# A minibinder against a Flavobacteriia ATP-dependent zinc protease

The binder covers a stretch of strands and loops on an ATP-dependent zinc protease from Flavobacteriia, possibly a single domain of the protein. This surface mixes acidic, basic and nonpolar side chains.

Target sequence: MAKKQKVTIGRVDEINLPEFGLESLSSKIDTGAALSAIHCHSIKVVEKDGHEELWFKLLDKKHPGYQNKYYKTTDFRERKIRNSFGQEQMRYSITTNVNVFGMTFPCEFTLADRDKMNYPCLIGRNMLKGRFIVDVTKKNLSVKKEN

Starting binder, 94 residues: SKKAKFVAQARKDVKIIRRMMKNAKNGQELSAIYKAAVKFNDSLHAQTSDKKVKKVLRKLFKKVVKTKKKERKIIDKREGNDGLGKKGYVNYYQ

A model of the two together, with the target as the first chain:
Amino acid sequence: MAKKQKVTIGRVDEINLPEFGLESLSSKIDTGAALSAIHCHSIKVVEKDGHEELWFKLLDKKHPGYQNKYYKTTDFRERKIRNSFGQEQMRYSITTNVNVFGMTFPCEFTLADRDKMNYPCLIGRNMLKGRFIVDVTKKNLSVKKEN
Amino acid sequence: SKKAKFVAQARKDVKIIRRMMKNAKNGQELSAIYKAAVKFNDSLHAQTSDKKVKKVLRKLFKKVVKTKKKERKIIDKREGNDGLGKKGYVNYYQ
């Protein structure tokens, strides 16, 4: 059986979320985070005909990919996030396809207000495991990829 | 009556959908079944304006949602995606 080799990723990169038409989304790699996150400035749950629908606006007007529209999904999760001080908060999460380094795969993202953060997207261990080795001396290794 | 026959068929369809979800092989398959179930539920609500029938349809679909949530937990545990169990995740932001 041929040995599958993981791709090297640096401390920051850009990813694509084709289902939302988002390209070159600036992202920080964080091995201390179990789940990935993406900036979302408006989130609400709408009850509809016996089920719930999550409505969310990805990013905000500060970001070039912002489309100022509600995305909607019926398949979302509630996740309990615990910070390093033991404080818990609840967040909604979605699963969507990620395209990066010529690969496309589904990945879960919690939705959080990251307005004061340097990066609208955080890449956690759920995206990294089985796919990437992190080299903290590098950055933007997927950018300007040939092919 | 037409209303009673409509509701009886909806109950049968919901039972089938719940069985399909219980047999889902992975999270992707479960999600696809559930998305189709939501579209089906939308079509049922579009076929009637009767408030009593709509109330029954809502109660039936809550059973579908309950099954989806239960099966999602089972699949997440099997696939190693249950890190938010009792303790939650620790993330650093910044």

The binder's second and third helices lie across the target's D49–H51 turn and T74–R77 segment. Its C-terminal tail runs beside the target's R79–S84 and reaches A33–L35 and M117.

All structures and outcomes here are computed, and none has been checked by experiment. Each trial makes one or more swaps in the baseline, meaning the best design so far, and is compared with it.

## The target's D49–H51 turn and the binder's tail

Trial 1 tests R58→Y, which is predicted to be tolerated. The arginine in the binder's third helix rests against the target's D49 and G50. Tyrosine keeps that footing and adds a hydrogen bond to the target's E47, while the tail's V90 leaves the target's S84. An extra hydrogen bond need not improve a design, and R58 stays.

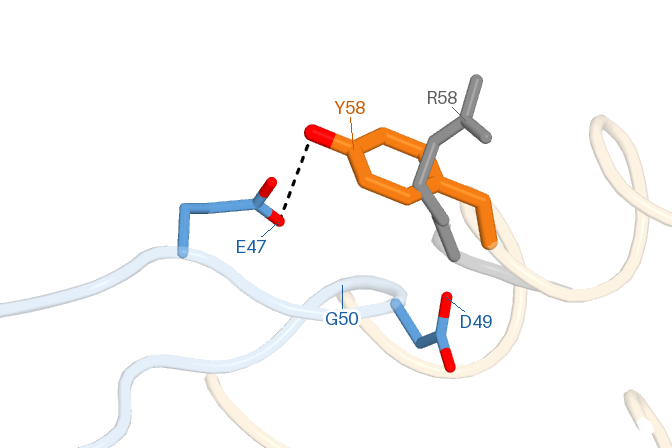
R58→Y beside the target's E47, D49 and G50, with the old side chain gray, the new one orange and target residues blue. Here and below, any dashes link polar atoms that lie close in one sampled model; a bond that most other predictions lack is treated as absent in the text.

In trial 2, L84→G in the tail is predicted to be neutral. Leucine touches the target's L35, whereas glycine has no lasting contact, and the binder's Y92 trades the target's S84 for I81. That leucine pairing seems dispensable, though the baseline is unchanged.

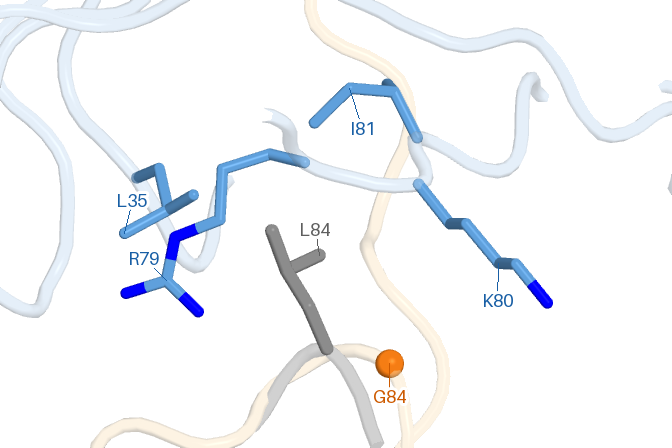
L84→G near the target's L35, R79, K80 and I81.

Trial 3 combines H45→Y and G80→Y, and the prediction is damaging. In the second helix, either ring at position 45 leans on the target's D49. In the tail, G80 only grazes the target's K129, and tyrosine only grazes R79 and N126. The binder's R58 also loses the target's D49. Added bulk or the loss of a flexible glycine could be responsible, but the pair is dropped without separating them.

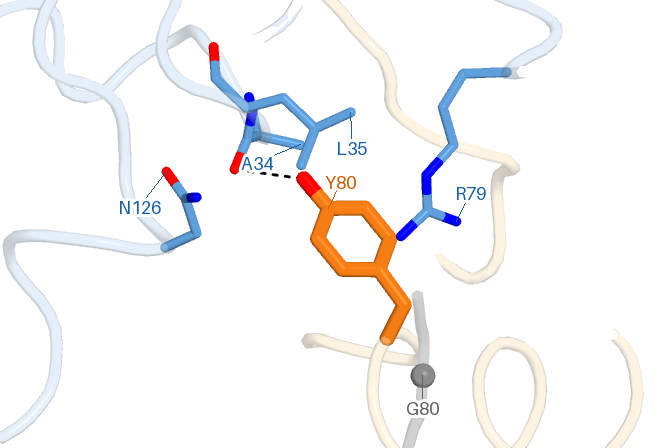
G80→Y near the target's A34, L35, R79 and N126, with the old binder overlaid on the new pose.

N81→A, in trial 4, is predicted to be tolerated. The binder's backbone hydrogen bond to the target's R79 fades to a faint contact, and the tail loosens at the target's A34 and S84. These contacts appear to matter little. N81 remains.

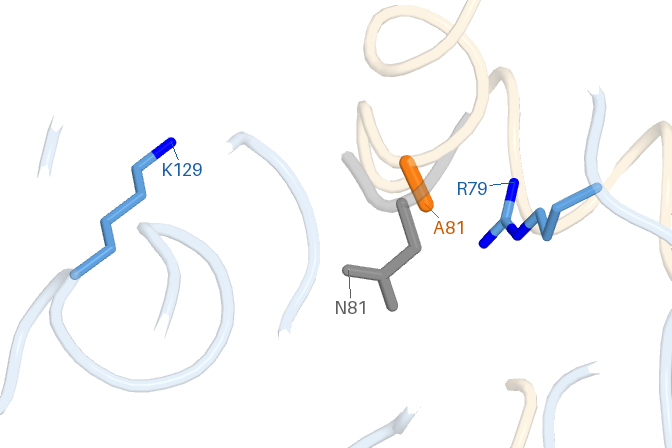
N81→A near the target's R79 and K129.

For trial 5, V90→F with N91→I is predicted to be neutral. The binder's V90 pairs backbone to backbone with the target's R82, and its N91 hydrogen bonds to the backbone of the target's A34. Both replacements merely skim the surface. Greater hydrophobicity brings no snug fit here, and neither is kept.

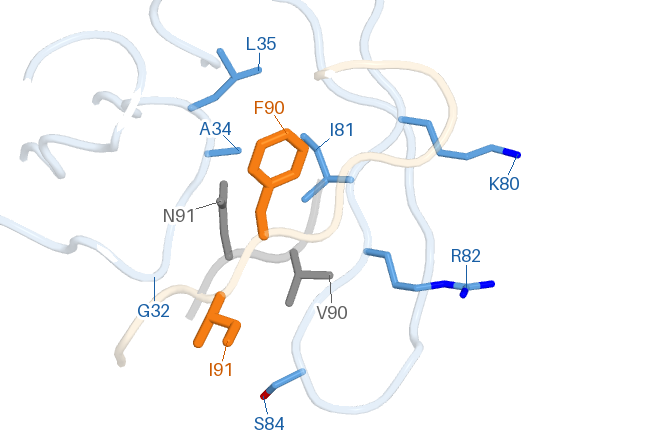
V90→F and N91→I near the target's G32, A34, L35, R82 and S84.

Trial 6 pairs L84→A with Y92→F, a combination predicted to be tolerated. Alanine gives up the target's L35 and just brushes K80. Phenylalanine, lacking the hydroxyl, loses the tyrosine's contact with the target's S84, and the pose shifts. The tail seems able to settle in several comparable ways, and the baseline stands.

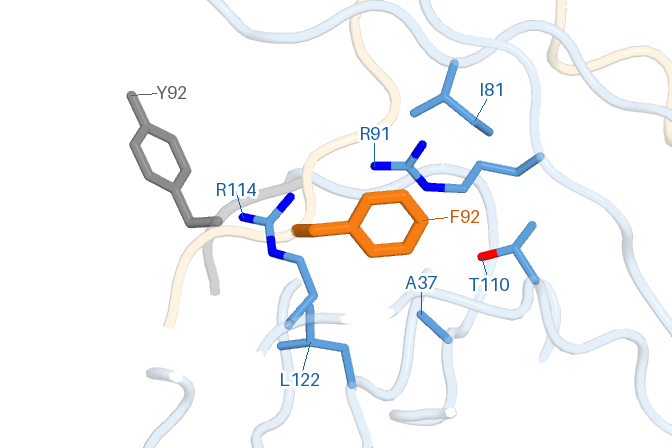
Y92→F with the target's A37, I81, R91 and L122, the old binder overlaid on the new pose.

The prediction for N81→L in trial 7 is neutral. The pose moves, but the hydrogen bond to the target's R79 survives, which makes sense for a bond made by the binder's backbone. Leucine finds no new partner and is not adopted.

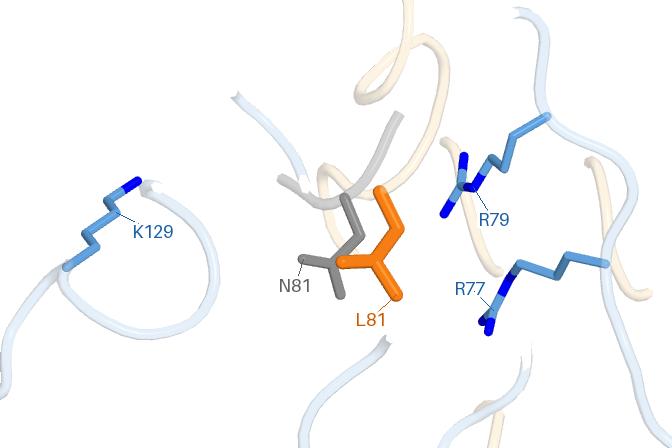
N81→L near the target's R77, R79 and K129.

## The helical face and its neighboring loop contacts

Trial 8 introduces R72→D and V90→I, which together are predicted to be advantageous. In the third helix, R72 forms a salt bridge with the target's D75 but also sits against the positive R77. Aspartate turns that like-charge encounter into a salt bridge with R77. In the tail, isoleucine exchanges valine's contacts with the target's R82 and S84 for nonpolar ones with L35 and I81. Either change could help, and both enter the baseline.

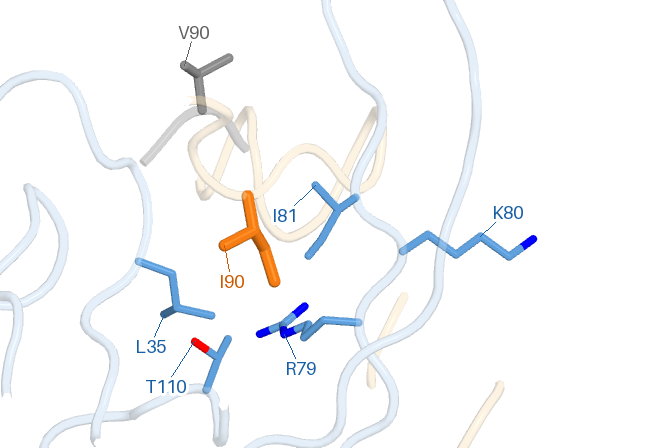
V90→I near the target's L35, R79, K80 and I81, with the old binder overlaid on the new pose.

F61→M, in trial 9, is predicted to be advantageous. Phenylalanine in the third helix meets only the target's H51, while methionine lies against both G50 and H51. A flexible, nonpolar chain probably follows this turn more closely than a rigid ring can. M61 is carried forward, even though the tail's Y92 loses the target's S84.

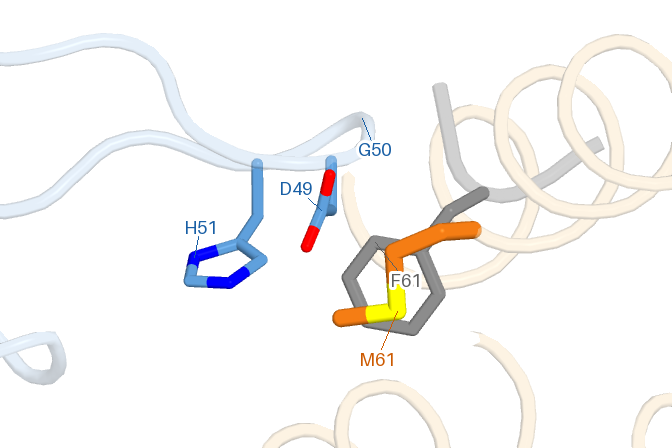
F61→M beside the target's D49, G50 and H51.

Trial 10 makes V38→G and R58→Q, and is predicted to be severely damaging. V38, in the second helix, sits against the target's H51 and T74, and glycine leaves only a trace of contact with H51. Glutamine retains the arginine's contacts with the target's D49 and G50, though without its charge. Lost valine packing is the likelier cause, especially as glycine also destabilizes helices, but neither swap is tested alone. Both are discarded.

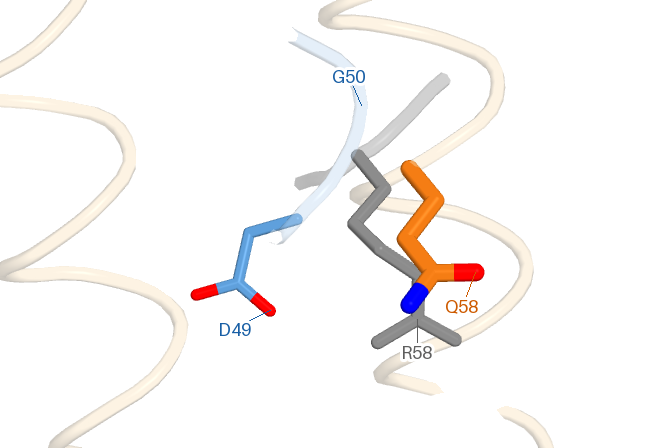
R58→Q beside the target's D49 and G50.

In trial 11, M61→R with D82→R is predicted to be highly damaging. Beforehand, M61 covers the target's G50 and H51, and the tail's D82 lies at the fringe of the target's R125. The variant cannot be placed reliably, so its contacts are unknown. A charge in methionine's close-fitting spot or repulsion from R125 might explain this. The baseline keeps M61 and D82.

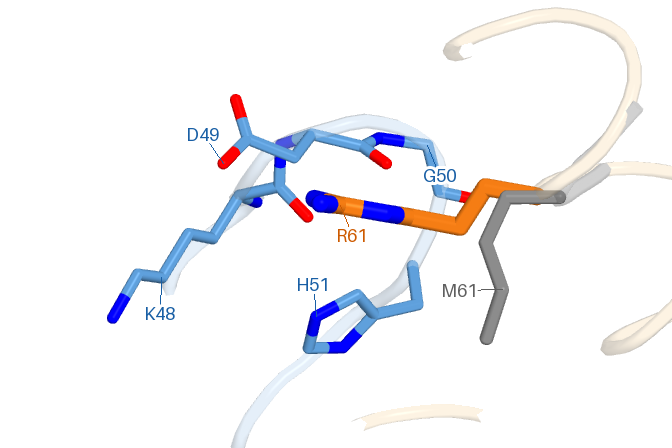
M61→R near the target's K48, D49, G50 and H51, with the variant overlaid on the earlier design's pose.

## The tail along the target's R79–R82 strand

Trial 12 reverses an earlier swap with I90→V, and this is predicted to be tolerated. Isoleucine contacts the target's I81, while valine only skims G32–A34 and R82. I90 stays, but the result suggests that R72→D supplied most of the gain in trial 8.

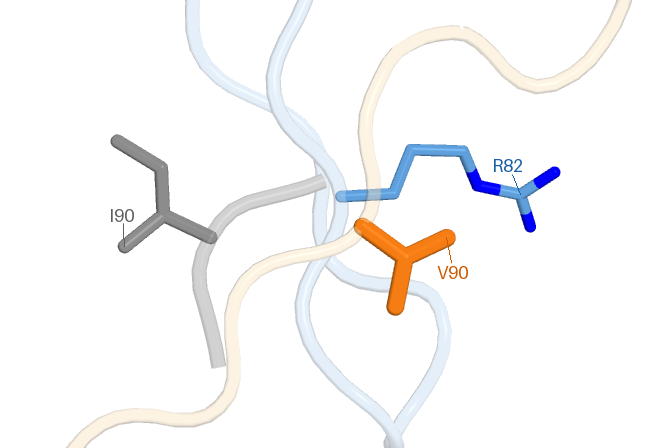
I90→V near the target's R82, with the old binder overlaid on the new pose.

N81→Y and I90→F, combined in trial 13, are predicted to be neutral. In this baseline, N81 hardly reaches the target's K129, whereas tyrosine meets the target's L35 and hydrogen bonds to E108. Phenylalanine leaves the target's I81 for L35 and R79, and its backbone pairs with the target's K80 and R82. The contacts look richer and do not explain the flat result. Neither swap is kept.

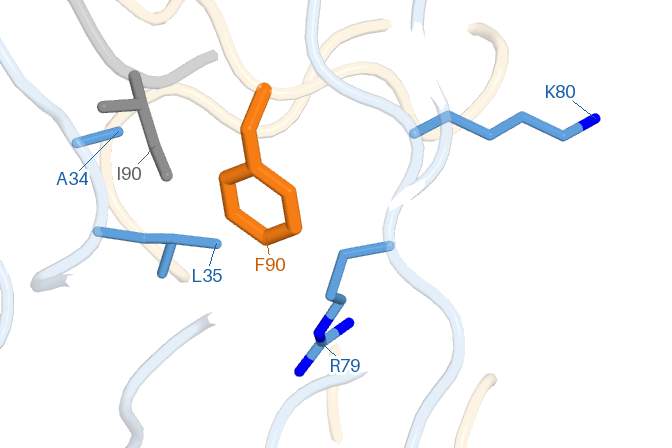
I90→F near the target's A34, L35, R79 and K80, with the old binder overlaid on the new pose.

## The target's T74–R77 segment and the end of the tail

Trial 14 joins Y34→E to D72→S, with a strongly damaging predicted effect. The second helix's Y34 rests on the target's T74, which glutamate scarcely reaches. Serine hydrogen bonds to the target's R77 but cannot replace the salt bridge, and the binder's K68 loses its own bridge to the target's D75. Both packing and charge pairing suffer, so neither swap can take the blame alone. The pair is rejected.

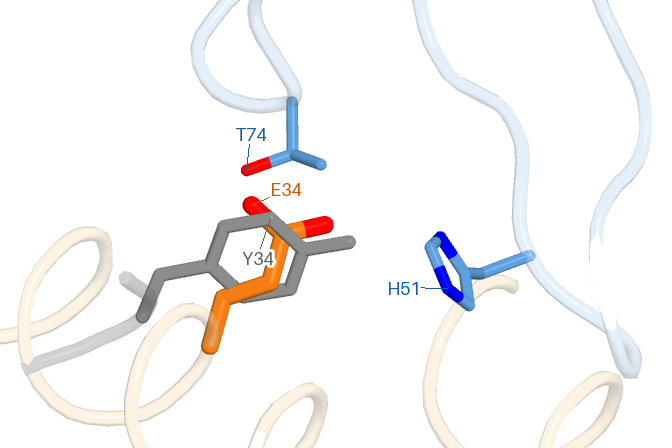
Y34→E near the target's H51 and T74.

With Y93→W in trial 15, the prediction is neutral. Near the tail's tip, tyrosine just brushes the target's L122, and the larger tryptophan settles against it. One more nonpolar contact on a presumably mobile end seems to add little, so Y93 remains.

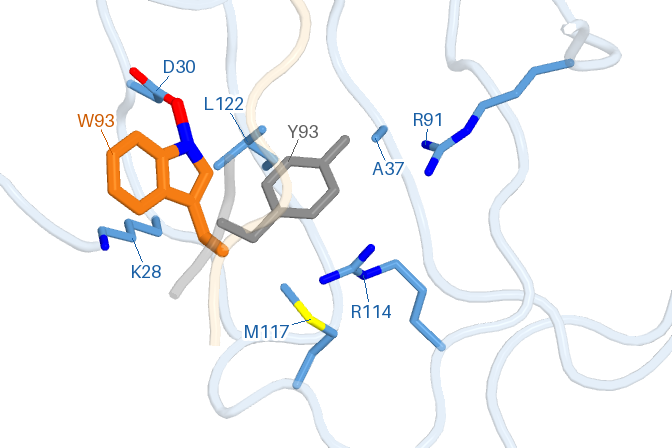
Y93→W among the target's K28, D30, M117 and L122.

Trial 16 makes D72→R alone, which is predicted to be damaging. Arginine regains its salt bridge with the target's D75 but replaces the bridge to R77 with a like-charge contact. The binder's D76 also loses its bridge to the target's R79. This isolates position 72 and supports the inference that complementing the target's arginines matters more here than reaching D75. D72 stays.

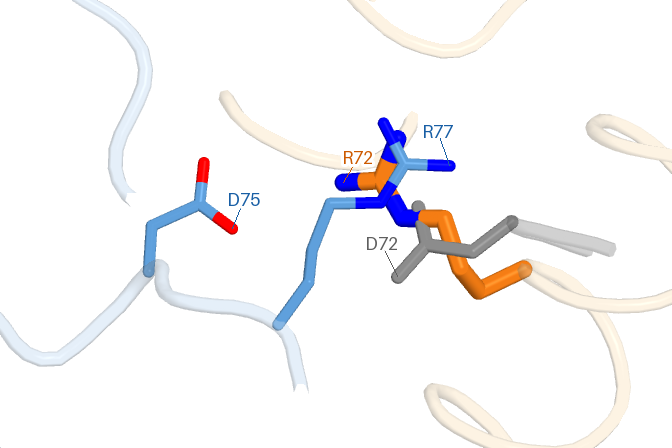
D72→R beside the target's D75 and R77.

N91→E, in trial 17, is predicted to be tolerated. The binder's asparagine lightly touches the target's G32 and A33. Glutamate also approaches the target's A34 and R82 but forms no salt bridge, so an opposite charge nearby is apparently not enough. The baseline is unchanged.

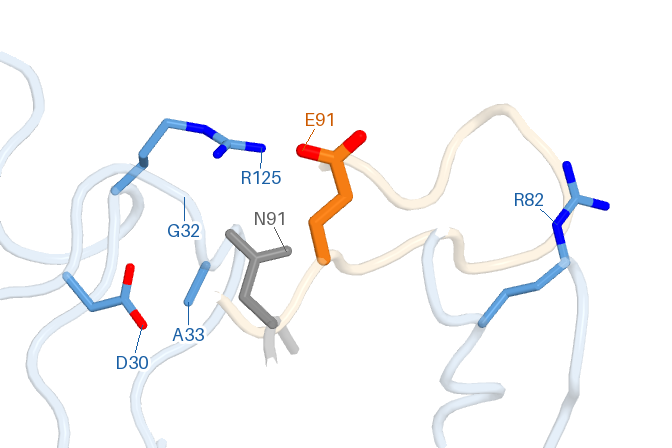
N91→E near the target's G32, A33, R82 and R125.

## What this target wants from a binder

The best design carries F61→M, R72→D and V90→I. It is predicted to be far better than the start, with a confidently modelled interface.

Final sequence: SKKAKFVAQARKDVKIIRRMMKNAKNGQELSAIYKAAVKFNDSLHAQTSDKKVKKVLRKLMKKVVKTKKKEDKIIDKREGNDGLGKKGYINYYQ

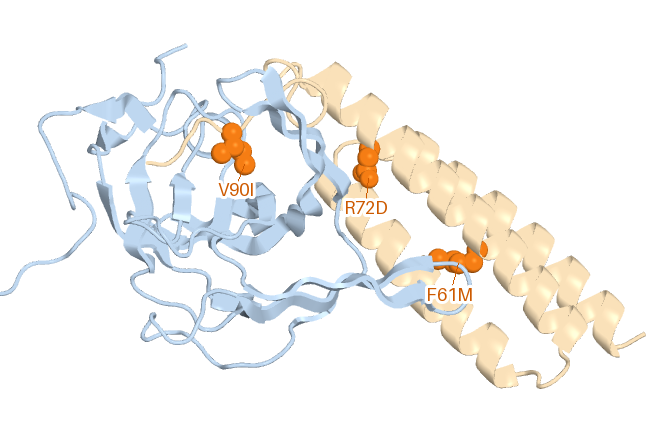
The whole final complex, with the target pale blue, the binder pale orange and side chains that differ from the start as orange spheres.

The predictions favor an interface carried by the two helices. The clearest preferences are a flexible, nonpolar methionine at binder position 61, against the target's G50 and H51, and an aspartate at 72, facing the target's R77. The binder's D76 extends that acidic patch to the target's R79, while K68 pairs with the target's D75.

They also favor keeping the binder's aromatic Y34 and nonpolar V38 over the target's T74 and H51, although that evidence comes from paired swaps. Binder position 58 accepts arginine or tyrosine. In the tail, positions 81, 84 and 90–93 tolerate varied side chains, with no clear predicted gain from extra contacts alone.

The models argue against arginine at binder position 72. They also disfavor combinations that strip the helical packing, put arginines at 61 and 82, or place tyrosines at 45 and 80.